# A nanobody against a DUF3019 domain-containing protein

The starting design was a nanobody (VHH) modelled against the strands and adjoining loops of a DUF3019 domain-containing protein. All structures and binding effects described here were computed, and none was measured.

Target sequence: MYFRRWCYLLLAYPGTLLAEAPQEVTALSAIPNTCVALREGRHCYTEVVLSWQQPTIGNYCLRDATSKYIMQCWLKQQHGVFNYAFDSEQSLSFELFDSNTAKVIATTEVKLQWVYQNRQKKRRWRLF

Starting nanobody: EVQLLESGGGEVQPGGSLRLSCAASGFTSDFFVTSWYRQAPGKQREWVSTIFRNGSTEYAESVKGRFTISRDNAKNTLYLQMSSLRAEDTAVYYCAKYTAKITSPNFRPKLYWGQGTLVTVKP

Structure prediction before any mutation:
């Protein structure tokens, strides 16, 4: 009976594949994860959607990883979304942490990049 | 209805000590995190220290080894013991408390601030 028509036999071979299914889920993500500025030395502005999820219901907070400024907390939740108004001269990192234990669960980064000014020997010109 | 009241600020010589208190009143029981922040004249508000529900603590690098956060849950009071004070510690110190309404799970927790207490370290 142990490997009969129940597909227990056949599922034994693919059963581990179900456990190996694509892991598209991340604990914390930023979209976009890049802020592109045209001018060197200026603030870059973008709206970033920070999304998190956890396998268990808990108390979670989202903070700036450097300044430790807490942007939002969720009580008895297992997922959340925060719209962050990115306005910075440098890349920023964000942390999701368990507010009961202080354990950092996940980190994500919004990178700042300079595009055209860096490529052009920093010369100021207009594409009129 | 929710109130946070800081006290214990004042003038102190370099190398001196102060103990700040933050008394909380009007709270419900649904809360996460309690912190100290400070704001020096002409500067942005900066994080100083946090105490978590389990009693673990975190400190800004600039105050590690000099400042100690603690609490008395029976008195609903947060403390900041400051020692080896320096001129750059001169600021208005604020306590902050996050709270959330359990009945509105998609509702953002609200951050409450005290009115601040001034610490001046004189040369």
């Amino acid at each position: 009976m142990y490997f009969r028509r129940w597909c227990y036999l056949l599922l034994a071979y693919p059963g581990t594949l179900l456990a190996e299914a694509p892991q598209e889920v991340t604990a914390l993500s930023a979209i976009p994860n890049t802020c592109v500025a045209l001018r060197e030395g200026r603030h870059c502005y973008t709206e970033v959607v920070l999304s998190w999820q956890q396998p268990t219901i808990g108390n979670y907070c989202l903070r700036d990883a450097t300044s430790k400024y807490i942007m939002q907390c969720w009580l008895k939740q297992q997922h959340g979304v925060f719209n962050y108004a990115f306005d910075s001269e440098q890349s920023l990192s964000f942390e999701l942490f368990d507010s009961n234990t202080a354990k950092v669960i996940a980190t994500t980064e919004v990178k700042l990049q300079w595009v055209y000014q860096n490529r052009q020997k920093k010369r100021r010109w207009r594409l009129f | 209805e929710v109130q946070l009241l800081e006290s214990g600020g004042g003038e102190v010589q370099p190398g001196g000590s102060l103990r700040l208190s933050c008394a909380a009143s009007g709270f419900t029981s649904d809360f996460f995190v309690t912190s100290w922040y400070r704001q020096a004249p002409g500067k942005q508000r900066e994080w100083v220290s946090t105490i978590f529900r389990n009693g673990s603590t975190e400190y800004a690098e600039s105050v590690k080894g000099r400042f100690t956060i603690s609490r008395d849950n029976a008195k609903n009071t947060l403390y900041l013991q400051m020692s080896s004070l320096r001129a750059e510690d001169t600021a208005v110190y604020y306590c902050a408390k996050y709270t959330a309404k359990i009945t509105s799970p998609n509702f953002r927790p609200k951050l409450y601030w005290g009115q601040g207490t001034l610490v001046t370290v004189k040369p």

Residues are numbered sequentially along each chain, without an antibody numbering scheme.

In CDR1, Phe32 lay against a target patch including Cys73, Trp74 and Leu75, while Val33 met target Ile70. CDR2 set Phe52 against target Phe97 and Ala102, hydrogen-bonded to target Asn100, and formed a salt bridge from Glu58 to target Arg63. From CDR3, Tyr98, Arg108 and Pro109 covered target Ile70, Gln72 and Cys73. Framework Trp47 rested on target Lys68. This design served as the first lead.

## F52M

The CDR2 edit F52M left predicted binding about the same and was not kept. Methionine retained the ring's contacts with target Phe97 and Ala102 and also reached target Ser99, suggesting that a flexible hydrophobic chain could stand in for an aromatic one here.

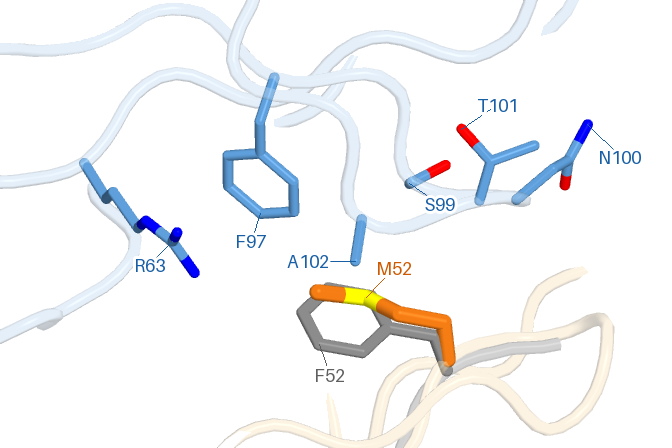
F52M, with the old side chain in gray, the new one in orange, and target residues including Phe97, Ser99 and Ala102 in blue. Only one of the repeated predictions is pictured each time, with dashes for its possible hydrogen bonds; the text counts only contacts that most of the models share.

## Y98V

With Y98V in CDR3, the mutant ranked level with the current lead, which stayed in place. Valine still touched target Ile70 and Cys73 but could not make tyrosine's hydrogen bond to the Ile70 backbone. A new bond from binder Tyr37 to the target Lys68 backbone may have compensated.

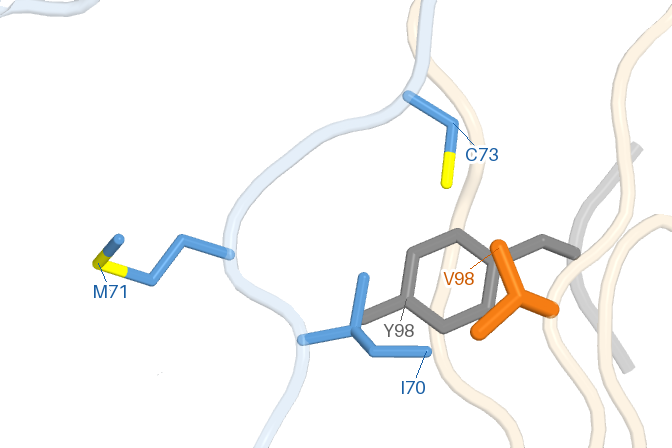
Y98V beside target Ile70, Met71 and Cys73.

## D30G, Y98D and R108Y

Together, D30G, Y98D and R108Y were predicted to impair binding and were dropped. Binder Asp98 only grazed target Ile70, losing tyrosine's packing and hydrogen bond. Binder Gly30 gave up a marginal contact with target Leu75, while Tyr108 still met target Gln72. A carboxylate probably suited the nonpolar surface facing position 98 poorly, although that edit was not isolated.

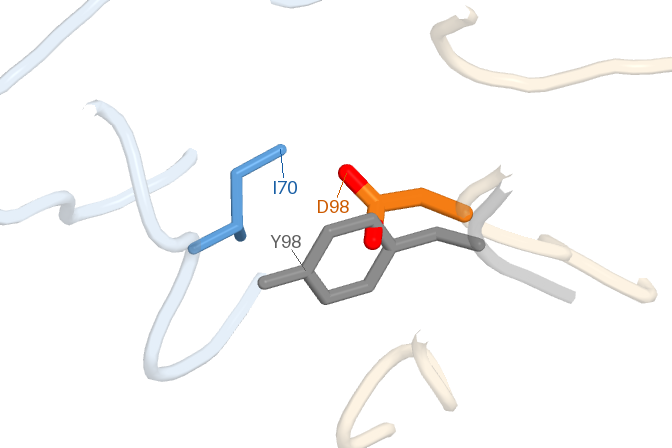
Y98D near target Ile70, with the old binder laid onto the new pose.

## E58D

Shortening a CDR2 side chain by E58D gave a poorer predicted binder, so glutamate stayed. The salt bridge to target Arg63 disappeared, and aspartate merely brushed target Lys68. Since the charge was unchanged, the likely cause was reach: aspartate is one methylene shorter.

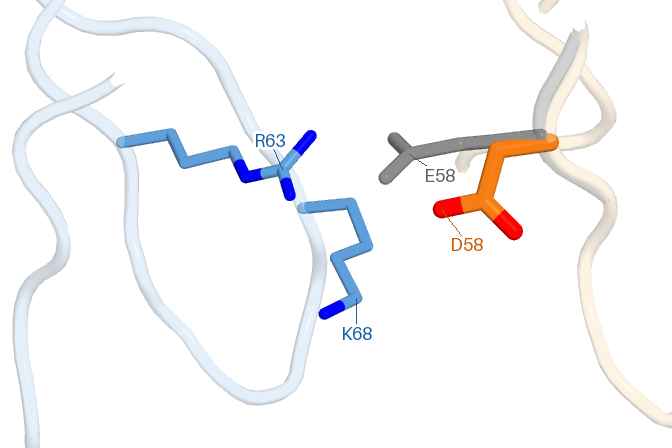
E58D with target Arg63 and Lys68.

## P109S

P109S made no clear difference to the prediction and was not adopted. Serine preserved proline's contact with target Cys73 and added hydrogen bonds to its backbone. Unlike proline, serine offers a backbone NH and a hydroxyl, but greater loop flexibility may have offset their benefit.

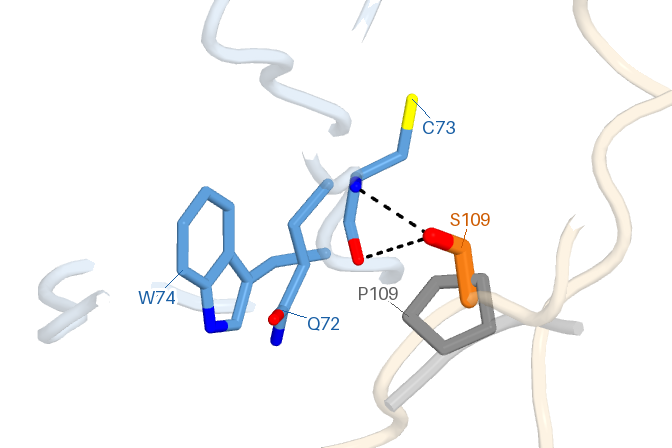
P109S alongside target Gln72, Cys73 and Trp74.

## V33L

The V33L mutant came out neither ahead nor behind, leaving the starting design as the current lead. The larger CDR1 side chain kept its contact with target Ile70 and extended to target Phe97 and Ser99. There was evidently room for leucine, but filling it brought no predicted advantage.

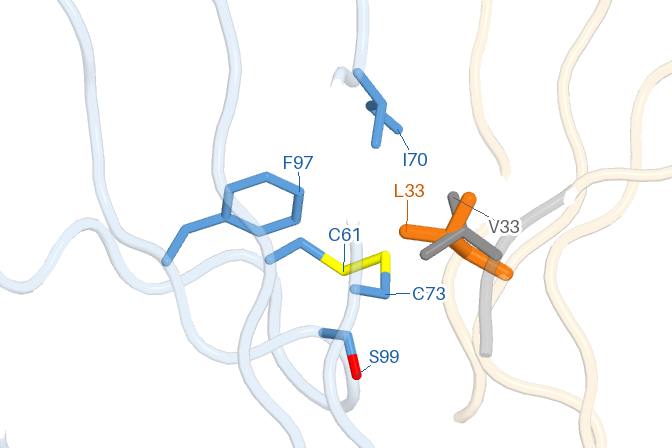
V33L among target residues including Ile70, Phe97 and Ser99.

## T99V, P105R and L111Q

The CDR3 edits T99V, P105R and L111Q were predicted to stabilize the complex greatly, and this mutant became the current lead. Binder Gln111 settled against target Tyr69, which leucine had scarcely reached. Neither Val99 nor Arg105 of the binder held a consistent target contact.

Elsewhere, binder Tyr37 and Tyr98 gained hydrogen bonds to the target backbone at Lys68 and Cys73, respectively, and binder Ala100 met target Leu75. The loop may have taken a better-fitting shape, but the contacts did not fully explain so large a gain, and no single edit could be credited.

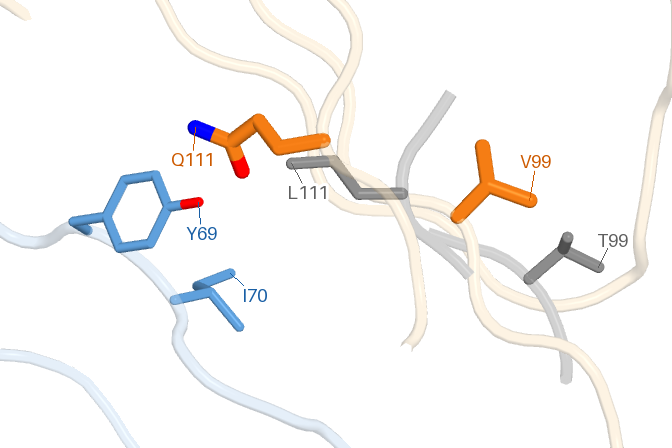
L111Q and T99V with target Tyr69 and Ile70.

## I102P

Adding I102P put the mutant ahead in the prediction, and the edit was carried forward. Proline touched target Leu75 as isoleucine had, but the nanobody shifted on the target. Binder Arg105 now paired backbone to backbone with target Leu75, and binder Tyr98 bonded to the target Ile70 backbone. Proline restricts backbone rotation and may have favored a CDR3 shape that fitted along the target strand.

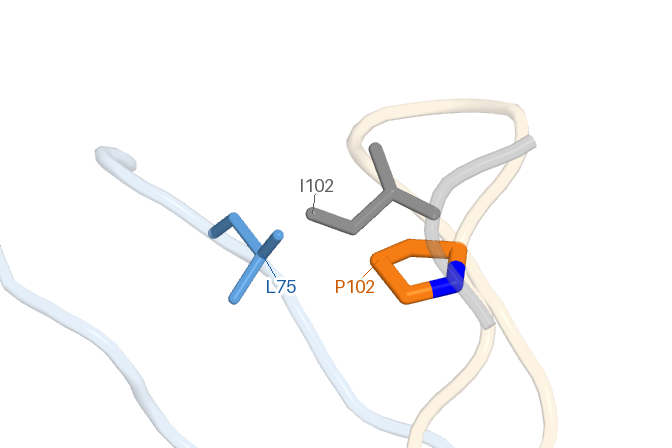
I102P beside target Leu75, with the old binder laid onto the new pose.

## R105H

R105H ranked lower than the current lead and was discarded. Arginine had lain against target Leu75 and made hydrogen bonds along target Leu75, Lys76 and Gln77, partly through its own backbone. Histidine kept no lasting contact, and neighboring binder Asn106 and Phe107 lost hydrogen bonds too. This suggested that the whole segment had loosened.

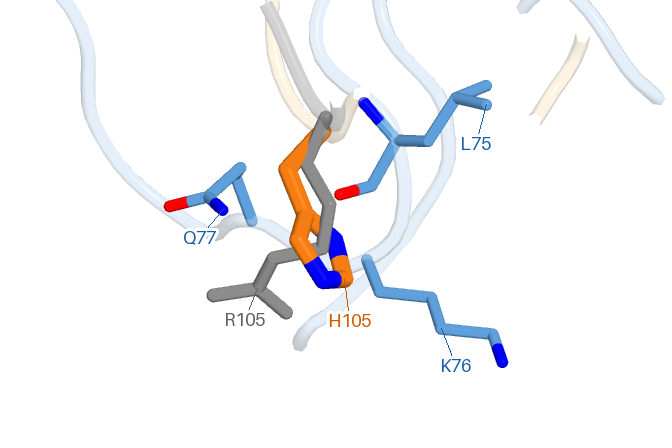
R105H with target Leu75, Lys76 and Gln77.

## N54R

In CDR2, N54R was predicted to destabilize the complex, so asparagine remained. Its compact amide had hydrogen-bonded to the backbone of target Asn100 and Thr101, whereas arginine only leaned on Asn100. The nanobody also moved, and its Pro102 lost contact with target Leu75. The long side chain probably could not reproduce the close fit to this target loop.

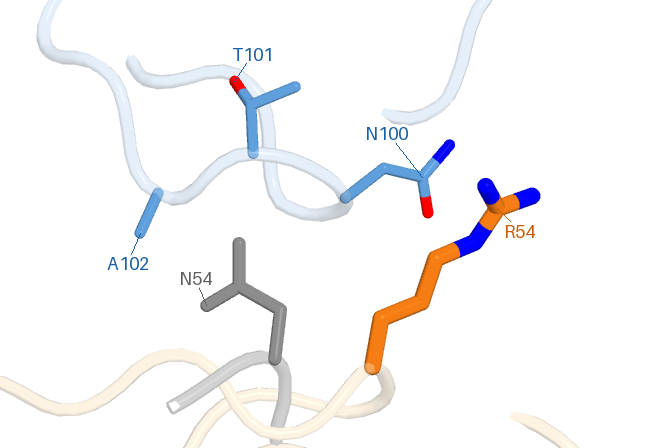
N54R next to target Asn100, Thr101 and Ala102.

## Y98Q

Y98Q produced a better predicted binder, which became the current lead. Like tyrosine, glutamine lay against target Tyr69 and Ile70 and hydrogen-bonded to the Ile70 backbone. Nearby, binder Gln111 regained target Tyr69, and binder Arg108 replaced Phe107 as a hydrogen-bond partner of target Gln72. With its own contacts unchanged, the slimmer side chain may have helped by letting its neighbors settle.

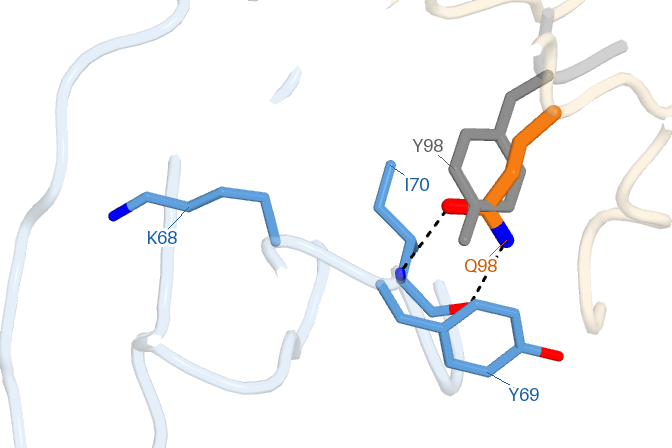
Y98Q with target Lys68, Tyr69 and Ile70.

## S56D, E58F and R108G

The mutant carrying S56D, E58F and R108G came out far behind in the prediction and was set aside. It could not be placed reliably on the target, so its contacts were unknown. The edits removed the side chains that had paired with target Arg63 and Gln72, and added a charge where serine had skimmed target Thr101 and Ala102. Losing the salt bridge plausibly contributed, as with E58D.

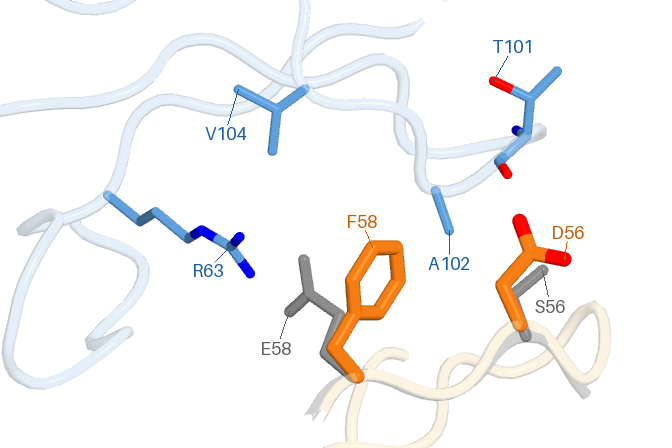
E58F and S56D laid onto the earlier design's pose, near target Arg63, Thr101, Ala102 and Val104.

## F107H

F107H was predicted to impair binding and was not retained. Histidine kept the backbone pairing and contact with target Cys73 but lost target Leu75. Binder Phe31 also came away from target Cys61, Ile70 and Cys73. The smaller, more polar ring appeared to be a poorer cover for this hydrophobic patch.

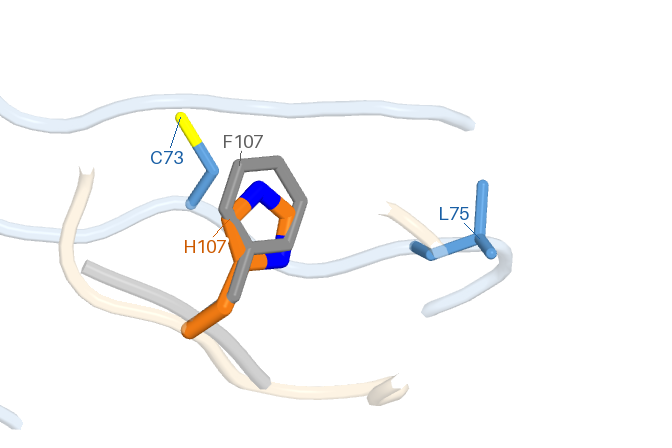
F107H beside target Cys73 and Leu75.

## F52L, P102E and P109E

Combining F52L, P102E and P109E gave a far poorer predicted binder, and the current lead stood. No dependable bound arrangement emerged. Binder Phe52 had covered target Phe97 and Ala102, while the prolines had rested on target Leu75, Ile70 and Cys73. Putting flexible, charged glutamates against that nonpolar surface was a plausible cost, though it could not be separated from the effect of F52L.

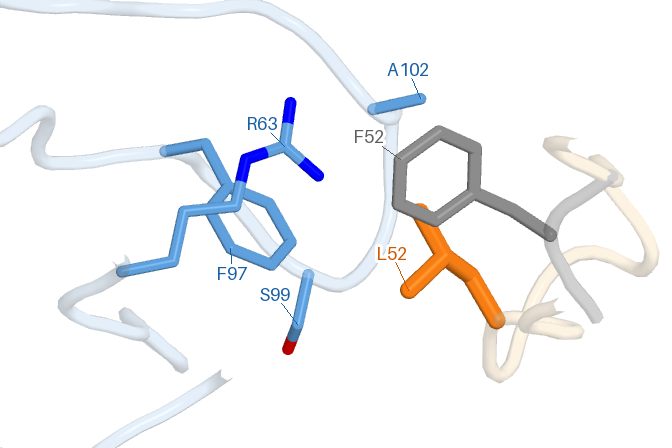
F52L with target Arg63, Phe97, Ser99 and Ala102.

## R105T, N106Q and R108A

Predicted binding was essentially unchanged by R105T, N106Q and R108A, and they were not carried forward. Binder Thr105 preserved the backbone pairing with target Leu75, and Gln106 still lay on target Trp74. Hydrogen bonds to target Lys76, Gln77 and Gln72 were lost, with binder Ala108 making only glancing contact. Set beside R105H, this suggested that backbone pairing mattered more at position 105 than positive charge.

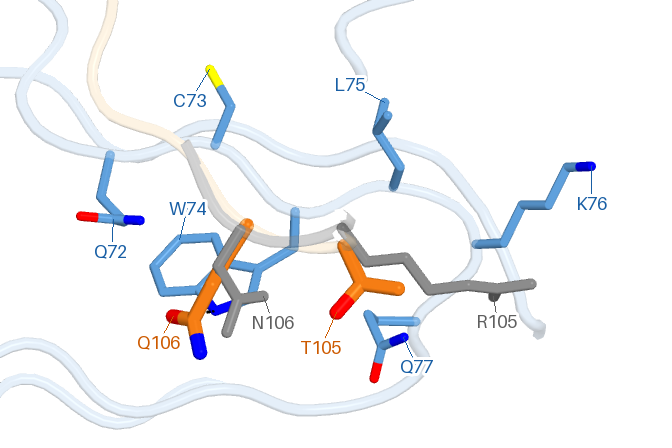
R105T and N106Q along the target stretch from Gln72 to Gln77.

## E58D, Q98V and R108D

E58D, Q98V and R108D were jointly predicted to destabilize the complex severely and were rejected. The mutant's placement was too uncertain to assign contacts. The replaced residues had bonded to target Arg63, Ile70 and Gln72, respectively. E58D had already ranked lower alone, whereas valine at binder position 98 had been tolerated in the starting design; each edit's share here remained unresolved.

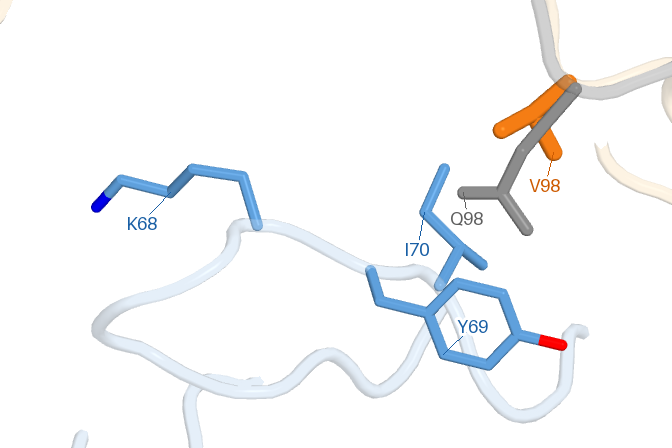
Q98V laid onto the earlier design's pose, beside target Lys68, Tyr69 and Ile70.

## P109D

On its own, P109D ranked far lower, and proline was kept. It had rested on target Ile70 and Cys73, but aspartate found no stable partner. The nanobody shifted, separating its Phe31 from target Ile70 and its Gln98 from target Tyr69. Because serine had been tolerated in the starting design, a charge beside nonpolar residues was a likelier cause than loss of the ring alone.

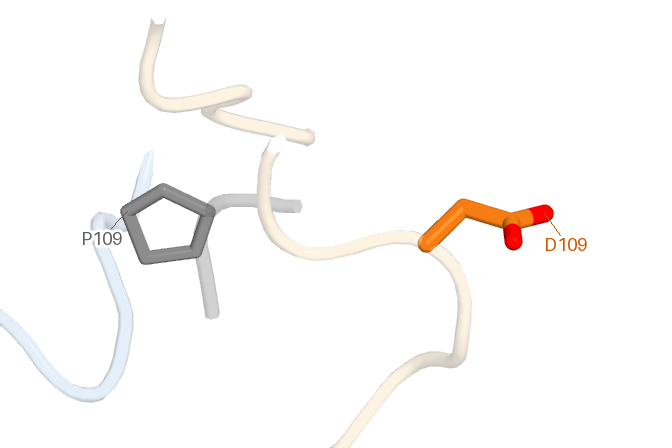
P109D, with the old binder laid onto the new pose and no target residue close enough to be drawn.

## The final design and the target's preferences

The best design carried Y98Q, T99V, I102P, P105R and L111Q, all in CDR3. It was a far better predicted binder than the starting nanobody, and its interface was modelled with confidence.

Final nanobody: EVQLLESGGGEVQPGGSLRLSCAASGFTSDFFVTSWYRQAPGKQREWVSTIFRNGSTEYAESVKGRFTISRDNAKNTLYLQMSSLRAEDTAVYYCAKQVAKPTSRNFRPKQYWGQGTLVTVKP

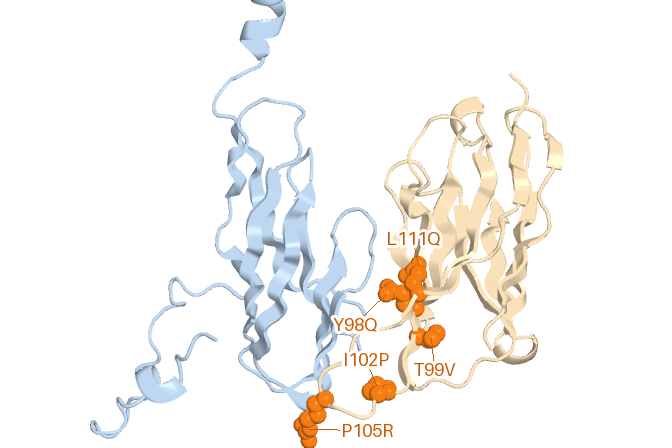
The whole final complex, with the target in pale blue, the binder in pale orange and the side chains that differ from the start as orange spheres.

The predictions favored a CDR3 that followed the target strand, with the backbones of binder residues 105 and 107 paired to target Leu75 and Cys73. Nonpolar binder side chains, namely Phe31, Val33, Pro102, Phe107 and Pro109, covered the surface formed by target Ile70, Cys73 and Leu75. Neutral, hydrogen-bonding glutamine was preferred at binder position 98, while Val99, Arg105 and Gln111 earned their place as a group.

In CDR2, the predictions favored a glutamate at 58 long enough to reach target Arg63, a compact hydrogen-bonding residue at 54, and a hydrophobic one at 52, where phenylalanine and methionine both served. They argued against shortening Glu58, placing arginine at 54 or histidine at 105 or 107, and bringing acidic side chains to the target's nonpolar patch, most clearly at binder position 109 and possibly at 98 and 102.